# Reshaping a nanobody against an NlpC/P60 protein

A leucine ends the chain of this target, an NlpC/P60 domain-containing protein from Ammoniphilus, offering a binder both a hydrophobic side chain and backbone atoms for hydrogen bonding. All structures here were computed, as was every verdict on whether a mutation helped, hurt or spared binding; nothing was measured.

Target sequence: MASRSSQMMDQRLTSAINSGLGVPYRYGGATMSGFDCSGYTSHVYSQLGVKLPRDSRSQYNVGQSVSMSEMEKGDLIFFDTGGGRITHVGIYVGNNRMAHAPSSGGKSRIDSLDWYKKNYRIAGVKRVL

Starting nanobody: QVQLQESGGGLVQAGGSLRLSCAASERNIELYTVGWFRQAPGREREFLAQISGLRGRTYYAESVKDRTTISRDNAKNTVYLEMNNLNADDTGIYFCAARDVISGNSRGLYDYWGQGTQVTVSS

Backbone model:
Amino acid sequence: MASRSSQMMDQRLTSAINSGLGVPYRYGGATMSGFDCSGYTSHVYSQLGVKLPRDSRSQYNVGQSVSMSEMEKGDLIFFDTGGGRITHVGIYVGNNRMAHAPSSGGKSRIDSLDWYKKNYRIAGVKRVL
Amino acid sequence: QVQLQESGGGLVQAGGSLRLSCAASERNIELYTVGWFRQAPGREREFLAQISGLRGRTYYAESVKDRTTISRDNAKNTVYLEMNNLNADDTGIYFCAARDVISGNSRGLYDYWGQGTQVTVSS
């Protein structure tokens, strides 16, 4: 049986994730006028009272490392999109999906991880919740 | 920076229970991992249990997990340790400790420590 504290946290997390969806991508952005990848994750976590570092490389240094098979909603997923270094971050939302602000254009959204697993290296997963 | 104060120690008979409190100076204890440790005379400090983060995730040392409960009351900004079926090997000073949930390399490294509270188990 899930605790009431855990249940309330899941509701808060879902609300925070959703509050930042549909926002245009903007390099250097961390507000509702536009997000980059780590700006989106920072926005979501700030709604929960957690202040993440501003850039994705610094965010990779927070929290506890978690294997991909043990990912839970709220975990931060970090990617190397081709340069041998962290270039992207999103928030796992369960069911092989993540919430993120992709630099390829468009708006912050929830995507299946399938394409990202196939085309990029997952550098790691970090847990702060 | 958080300050921690333990209470609830004292003399307990073998077979009895301890119930310790760790009160924090900050109102945001859920942004920390809070752990309980103990140290018997002449021995190394031993991890017992921790409770962490907004989800209140718990982790217990294997040696005590069958008789130990860690819990948290966010409104009172307090973490509790309950341990049952005490024996003489449970005698020692019990400490609570904390680290920020965003701190990297989090296992075994705690930044803030309480003064400790003595628990003595009579045989």
């Amino acid at each position: 049986m899930a605790s009431r504290s855990s249940q309330m946290m899941d509701q808060r997390l879902t609300s925070a994730i959703n509050s930042g969806l549909g926002v245009p991508y903007r390099y250097g952005g961390a507000t509702m006028s536009g997000f980059d990848c780590s700006g989106y994750t920072s926005h979501v976590y700030s709604q929960l009272g957690v202040k993440l570092p501003r850039d994705s490389r610094s965010q990779y240094n927070v929290g506890q490392s978690v294997s991909m098979s043990e990912m839970e909603k709220g975990d931060l997923i970090f990617f190397d999109t081709g340069g041998g270094r962290i270039t992207h971050v999103g928030i796992y939302v369960g069911n092989n999906r993540m919430a993120h602000a992709p630099s390829s254009g468009g708006k912050s959204r929830i995507d299946s991880l399938d394409w990202y697993k196939k085309n990029y290296r997952i550098a790691g997963v970090k847990r702060v919740l | 920076q958080v300050q921690l104060q333990e209470s609830g120690g004292g003399l307990v008979q073998a077979g009895g229970s301890l119930r310790l409190s760790c009160a924090a100076s900050e109102r945001n204890i859920e942004l920390y991992t809070v752990g309980w440790f103990r140290q018997a005379p002449g021995r190394e400090r031993e991890f017992l249990a921790q409770i962490s983060g907004l989800r209140g995730r718990t982790y217990y040392a294997e040696s005590v997990k069958d008789r130990t409960t860690i819990s948290r009351d966010n409104a009172k900004n307090t973490v509790y340790l309950e341990m049952n079926n005490l024996n003489a090997d449970d005698t020692g000073i019990y400490f609570c400790a904390a680290r920020d949930v965003i701190s990297g390399n989090s296992r075994g490294l705690y930044d803030y420590w309480g003064q400790g509270t003595q628990v003595t188990v009579s045989s």

Numbering runs sequentially along each chain, without an antibody scheme. In the starting model, the nanobody's CDR2 loop covered that leucine, Leu129, and the target's helical Met9, while CDR3 bonded to the backbone of target Gly63. Each mutant was compared with the parent sequence, meaning the best design up to that point.

## 1. Leu31Ser and Ile102Asp

Binder Leu31, in CDR1, rested against target Gly49, while Ile102, in CDR3, touched Val62 and bonded to Gly63. Mutating them to serine and aspartate was predicted to be severely damaging. No reliable pose emerged, though the loss of hydrophobic surface is a plausible cause.

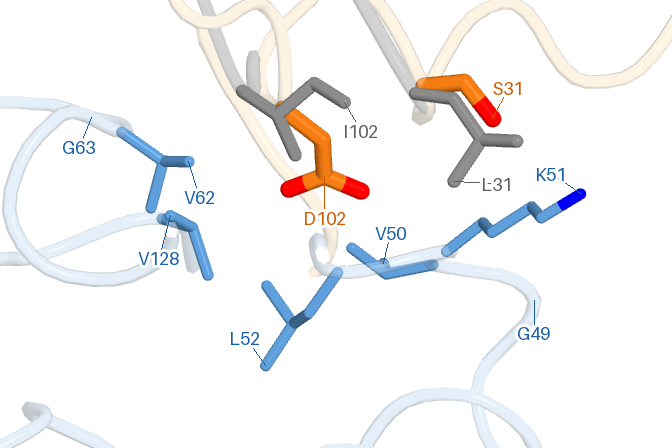
Ile102Asp and Leu31Ser on the parent's pose (old side chains gray, new orange), with target residues including Gly49, Val62 and Gly63 in blue. Each close-up shows one of several predicted models, with close polar atoms joined by dashes; the description keeps to bonds found in a majority of the models.

## 2. Ser103Thr and Arg107Tyr

In CDR3, Ser103 shared a backbone hydrogen bond with target Gly63, and Arg107 had no lasting partner. The modelled interface deteriorated sharply. The mutant could not be placed with confidence, so contacts offer no explanation.

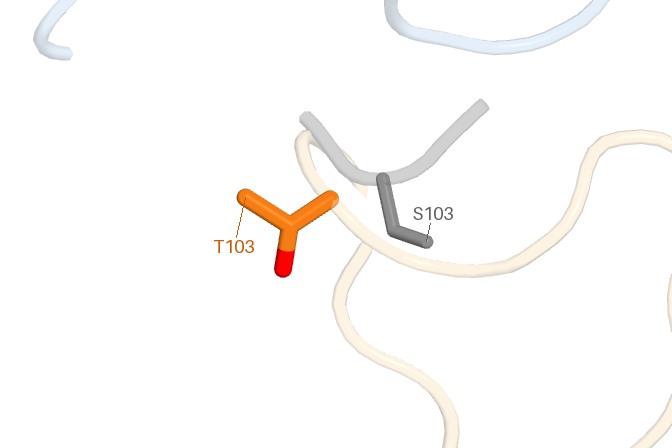
Ser103Thr, with no target residue near enough to draw.

## 3. Arg57Lys and Gly104Glu

Arg57, in CDR2, formed a salt bridge with target Glu72, lay against the like-charged Arg127, and both touched and bonded to Leu129. Binder Gly104 grazed Asn61 and Gly63. Together the mutations were predicted to weaken binding greatly, leaving no dependable pose. Lysine may lack arginine's reach, or glutamate may crowd CDR3.

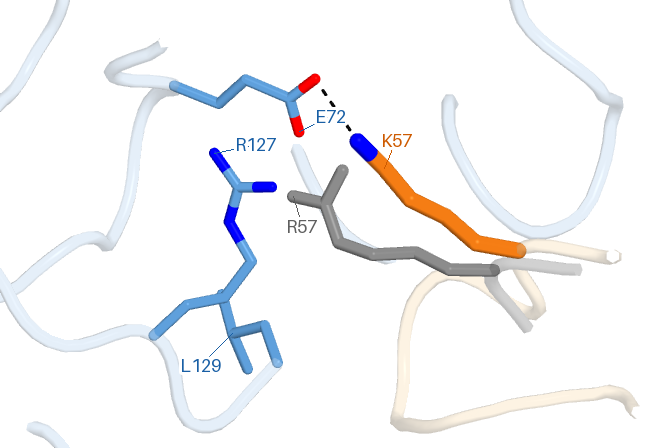
Arg57Lys beside target Glu72, Arg127 and Leu129.

## 4. Val101Ile and Asn105Gly

Within CDR3, Val101 only brushed target Gly63 and Val128, and Asn105 held no steady contact. This pair was predicted to be advantageous, and the mutant became the parent sequence. Ile101 now nestled against Val128 and Gly105 skimmed Gly63 and Gln64, although binder Arg55 left Met9. Isoleucine's extra carbon may fill a gap, and glycine may let the loop settle closer.

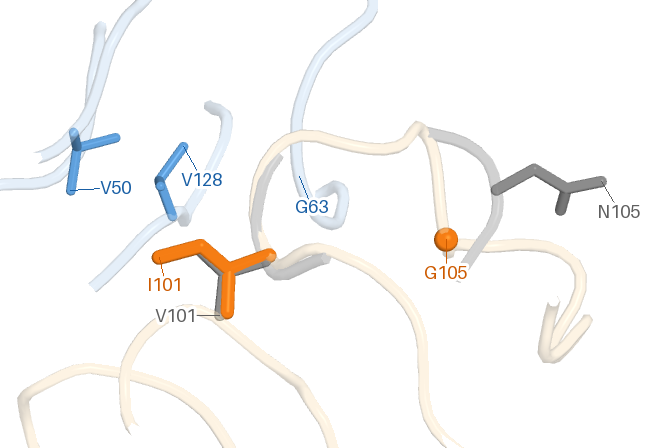
Val101Ile and Asn105Gly with target Val50, Gly63 and Val128.

## 5. Ile101Met and Ile102Gln

The binder's adjacent isoleucines leaned on target Val128 and Val62, respectively. With methionine and glutamine in their place, predicted binding fell steeply and the pose became uncertain. Exchanging two beta-branched side chains for flexible ones may have loosened CDR3.

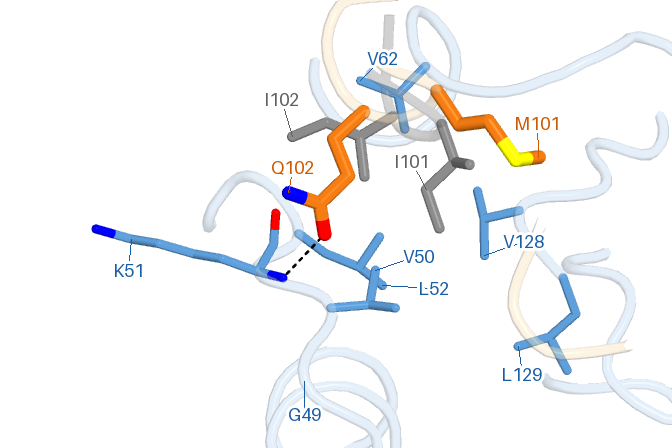
Ile101Met and Ile102Gln near target Val50, Val62 and Val128.

## 6. Arg57Thr and Gly105Ala

Binder Arg57 paired with target Glu72, while Gly105 lightly touched Gly63 and Gln64. The mutations were predicted to be highly damaging, and no trustworthy pose resulted. Short, neutral threonine cannot form the salt bridge, a likely cost, though alanine may also have contributed.

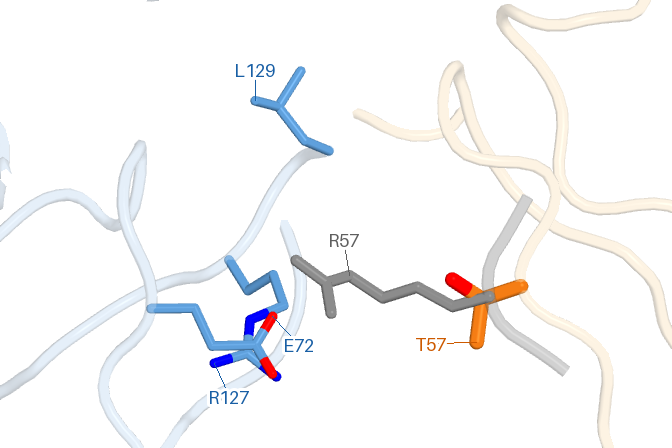
Arg57Thr facing target Glu72, Arg127 and Leu129.

## 7. Glu30Ile and Ile101Val

Glu30, in CDR1, grazed target Met9 and Arg12, and binder Ile101 sat against Val128. Here the modelled interface deteriorated. Val101 still reached Val128, but Ile30 found no stable partner. Removing a negative charge near Arg12, or trimming the side chain at 101, could account for the decline.

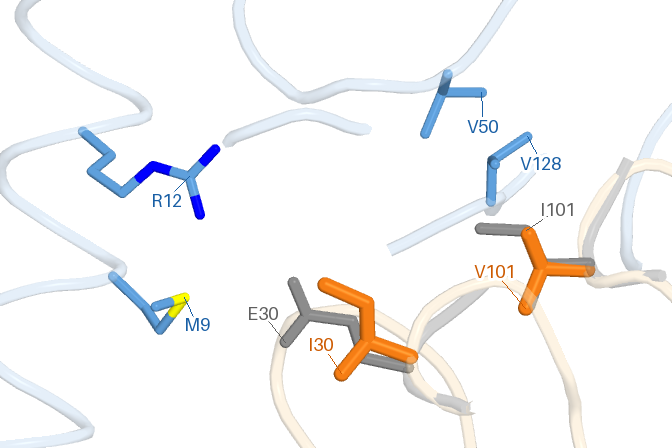
Glu30Ile and Ile101Val with target Met9, Arg12, Val50 and Val128.

## 8. Ser52Arg and Ile102Thr

Ser52, in CDR2, scarcely reached target Leu129; binder Ile102 touched Val62 and bonded to Gly63. These mutations were predicted to strengthen binding and were carried forward.

Arg52 lay along target Gln64 and hydrogen-bonded to the backbone of Arg127 and Val128. Thr102 gave up Val62 but kept the Gly63 bond. Elsewhere, binder Arg55 regained Met9, and Arg107 bonded to the backbone of target Ser65. Arginine's length and hydrogen-bond donors plausibly suit position 52, but neither mutation was tested alone.

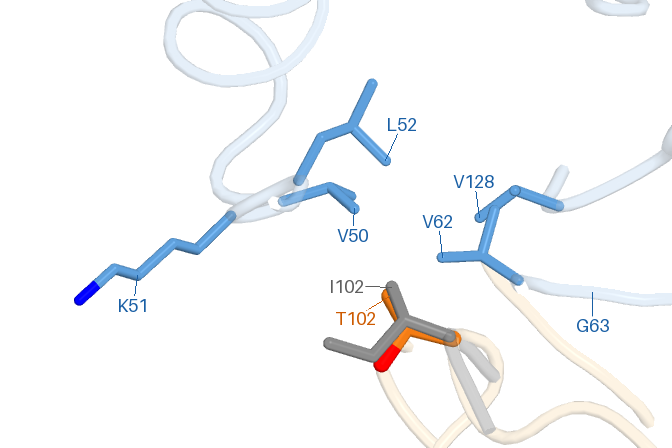
Ile102Thr among target residues including Val50, Val62 and Gly63.

## 9. Arg55Tyr and Asp100Ser

Arg55, in CDR2, touched target Met9, formed a salt bridge with Asp10 and bonded to the Lys73 backbone. Asp100, in CDR3, had no regular partner. The modelled interface improved, and both mutations entered the parent sequence.

Tyr55 pressed against Met9, Asp10 and Leu129 and hydrogen-bonded to Asp10. Both it and binder Leu54 gained backbone bonds to Leu129. A ring with a polar tip seems to suit this partly oily, partly acidic patch, although Ser100 may have helped indirectly.

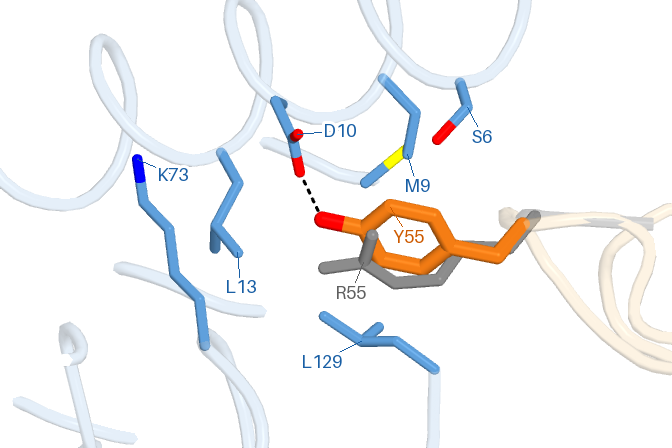
Arg55Tyr with target Ser6, Met9, Asp10, Leu13, Lys73 and Leu129.

## 10. Ile101Val and Ser103Pro

Binder Ile101 met target Val128, and Ser103 bonded to Gly63. A large loss of binding was predicted, with no convincing pose. Proline restricts the backbone and lacks an amide hydrogen, so it may have disrupted the pairing with Gly63; the smaller valine could have added to the loss.

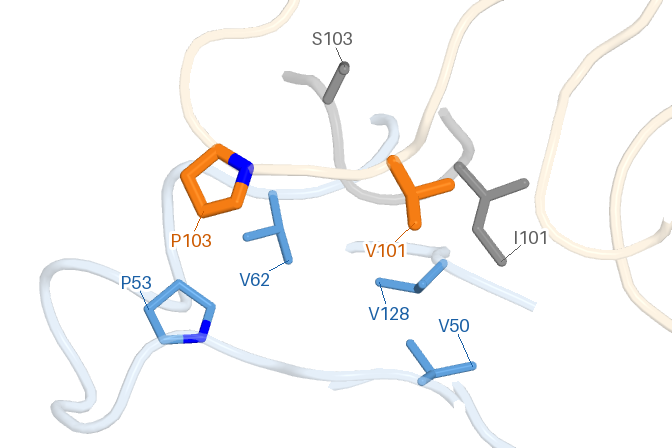
Ser103Pro and Ile101Val on the parent's pose, with target Val50, Pro53, Val62 and Val128.

## 11. Leu54Asp and Arg57Trp

In CDR2, Leu54 sat among target Met9, Leu48 and Leu129, while Arg57 paired with Glu72. Replacing both was predicted to be very damaging. The pose was unresolved, but putting a charge into a hydrophobic patch and removing a salt bridge are both probable penalties.

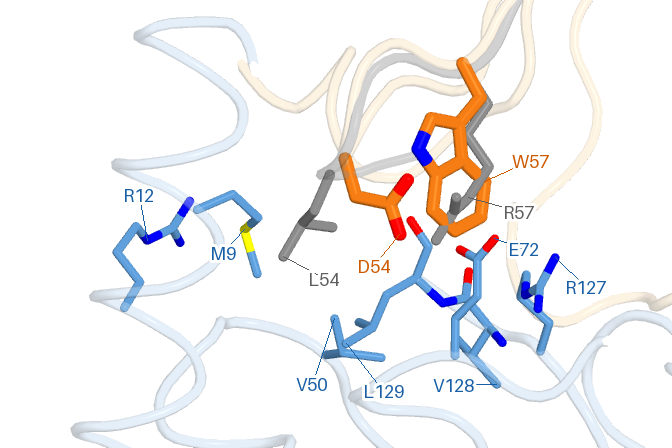
Leu54Asp and Arg57Trp on the parent's pose, near target Met9, Glu72, Arg127 and Leu129.

## 12. Tyr55Phe and Ser103Phe

Binder Tyr55 hydrogen-bonded to target Asp10 and Leu129, and Ser103 to Gly63. The two phenylalanines were predicted to weaken binding. Phe55 kept its packing and added Leu13 but lost those bonds, while Phe103 exchanged Gly63 for a backbone bond to Gln64. A salt bridge from binder Glu30 to target Arg12 also disappeared. Extra hydrophobic contact apparently could not repay the polar losses.

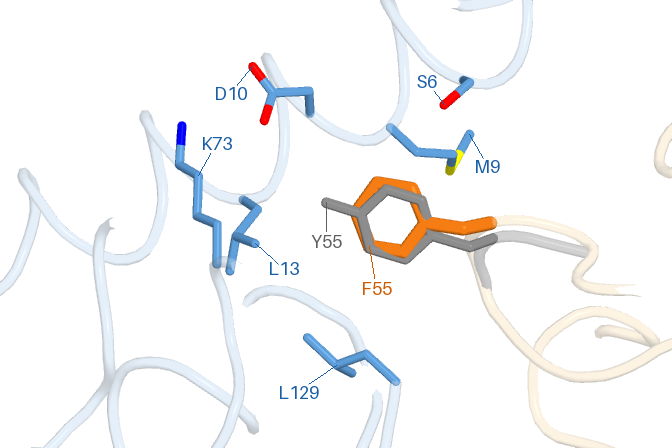
Tyr55Phe beside target Met9, Asp10, Leu13 and Leu129.

## 13. Ile101Ser and Gly105Trp

Binder Ile101 covered target Val128, and Gly105 just reached Gly63. The modelled interface deteriorated badly, and no pose was credible. Serine probably offers too little hydrophobic surface, and tryptophan may not fit where glycine did.

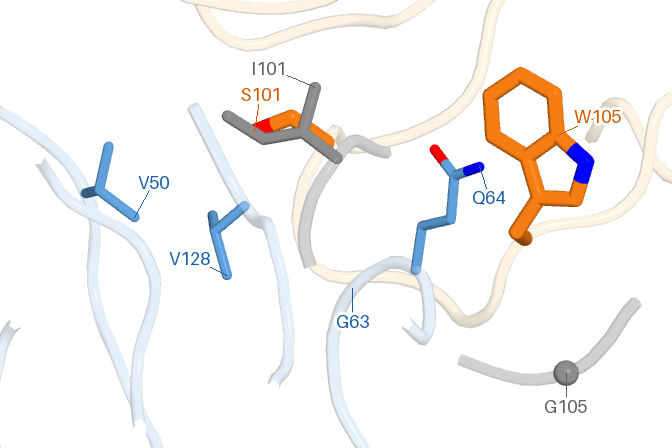
Ile101Ser and Gly105Trp with target Val50, Gly63, Gln64 and Val128.

## 14. Gly53Asn and Arg57Lys

In CDR2, Gly53 brushed target Leu129 and Arg57 bridged to Glu72. This combination was predicted to weaken binding markedly. Yet Lys57 kept the salt bridge, and Asn53 bonded to the backbone of Val128 and Leu129. Binder Arg52 gained a bond to Leu129 but lost Gln64 and Arg127, and Glu30 lost Arg12. Asparagine may have made its contacts by displacing its neighbor.

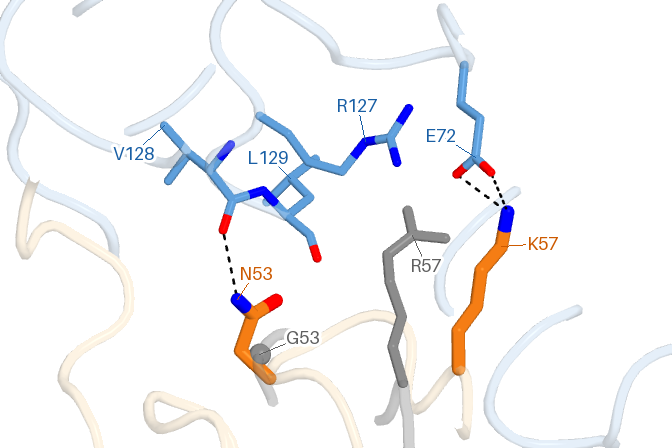
Gly53Asn and Arg57Lys with target Glu72, Arg127, Val128 and Leu129.

## 15. Leu54Phe and Gly105Ser

Binder Leu54 contacted target Met9, Leu48 and Leu129, while Gly105 skimmed Gly63. The pair was predicted to be strongly damaging. Phe54 kept leucine's contacts and added Arg12, but Ser105 held none. Binder Tyr55 lost its backbone bond to Leu129, and Arg107 let go of target Gln64. Added bulk at either position may have nudged the loops out of place.

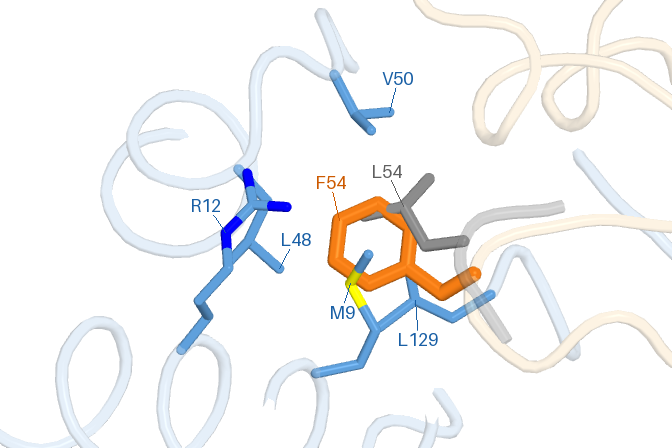
Leu54Phe amid target Met9, Arg12, Leu48, Val50 and Leu129.

## What this target wants from a binder

Mutant 9 was the best design, with predicted binding far better than at the start. It carried Ser52Arg, Arg55Tyr, Asp100Ser, Val101Ile, Ile102Thr and Asn105Gly.

Final nanobody: QVQLQESGGGLVQAGGSLRLSCAASERNIELYTVGWFRQAPGREREFLAQIRGLYGRTYYAESVKDRTTISRDNAKNTVYLEMNNLNADDTGIYFCAARSITSGGSRGLYDYWGQGTQVTVSS

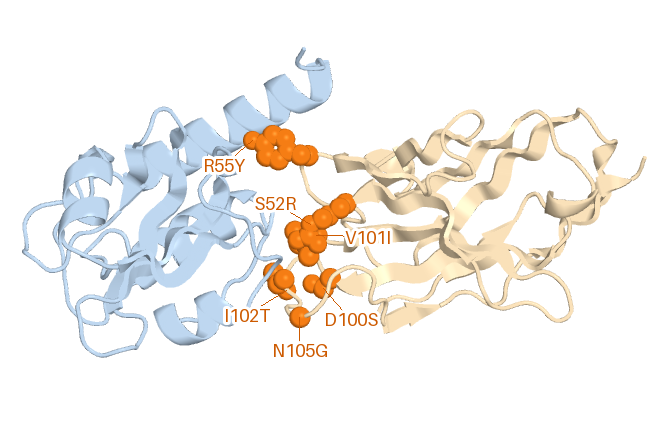
The final complex, with the target pale blue, the binder pale orange and side chains changed from the start as orange spheres.

The predictions favor a CDR2 that grips the target's C-terminus: a long hydrogen-bond donor at 52 for the Arg127 and Val128 backbone, leucine at 54 for the hydrophobic patch, tyrosine at 55 for Met9, Asp10 and Leu129, and arginine at 57 for Glu72. In CDR3 they favor isoleucine at 101 against Val128, with residues at 102 and 103, such as threonine and serine, that preserve backbone pairing with Gly63. Binder Glu30 and Arg107 add polar links to target Arg12 and to Gln64 and Ser65, respectively.

Because mutations came in pairs, each preference is an inference. The models disfavor replacing Arg57, enlarging the glycines at 53 and 105, placing charge or a ring at 54, and putting proline at 103. They also warn against gaining a contact at the expense of existing hydrogen bonds.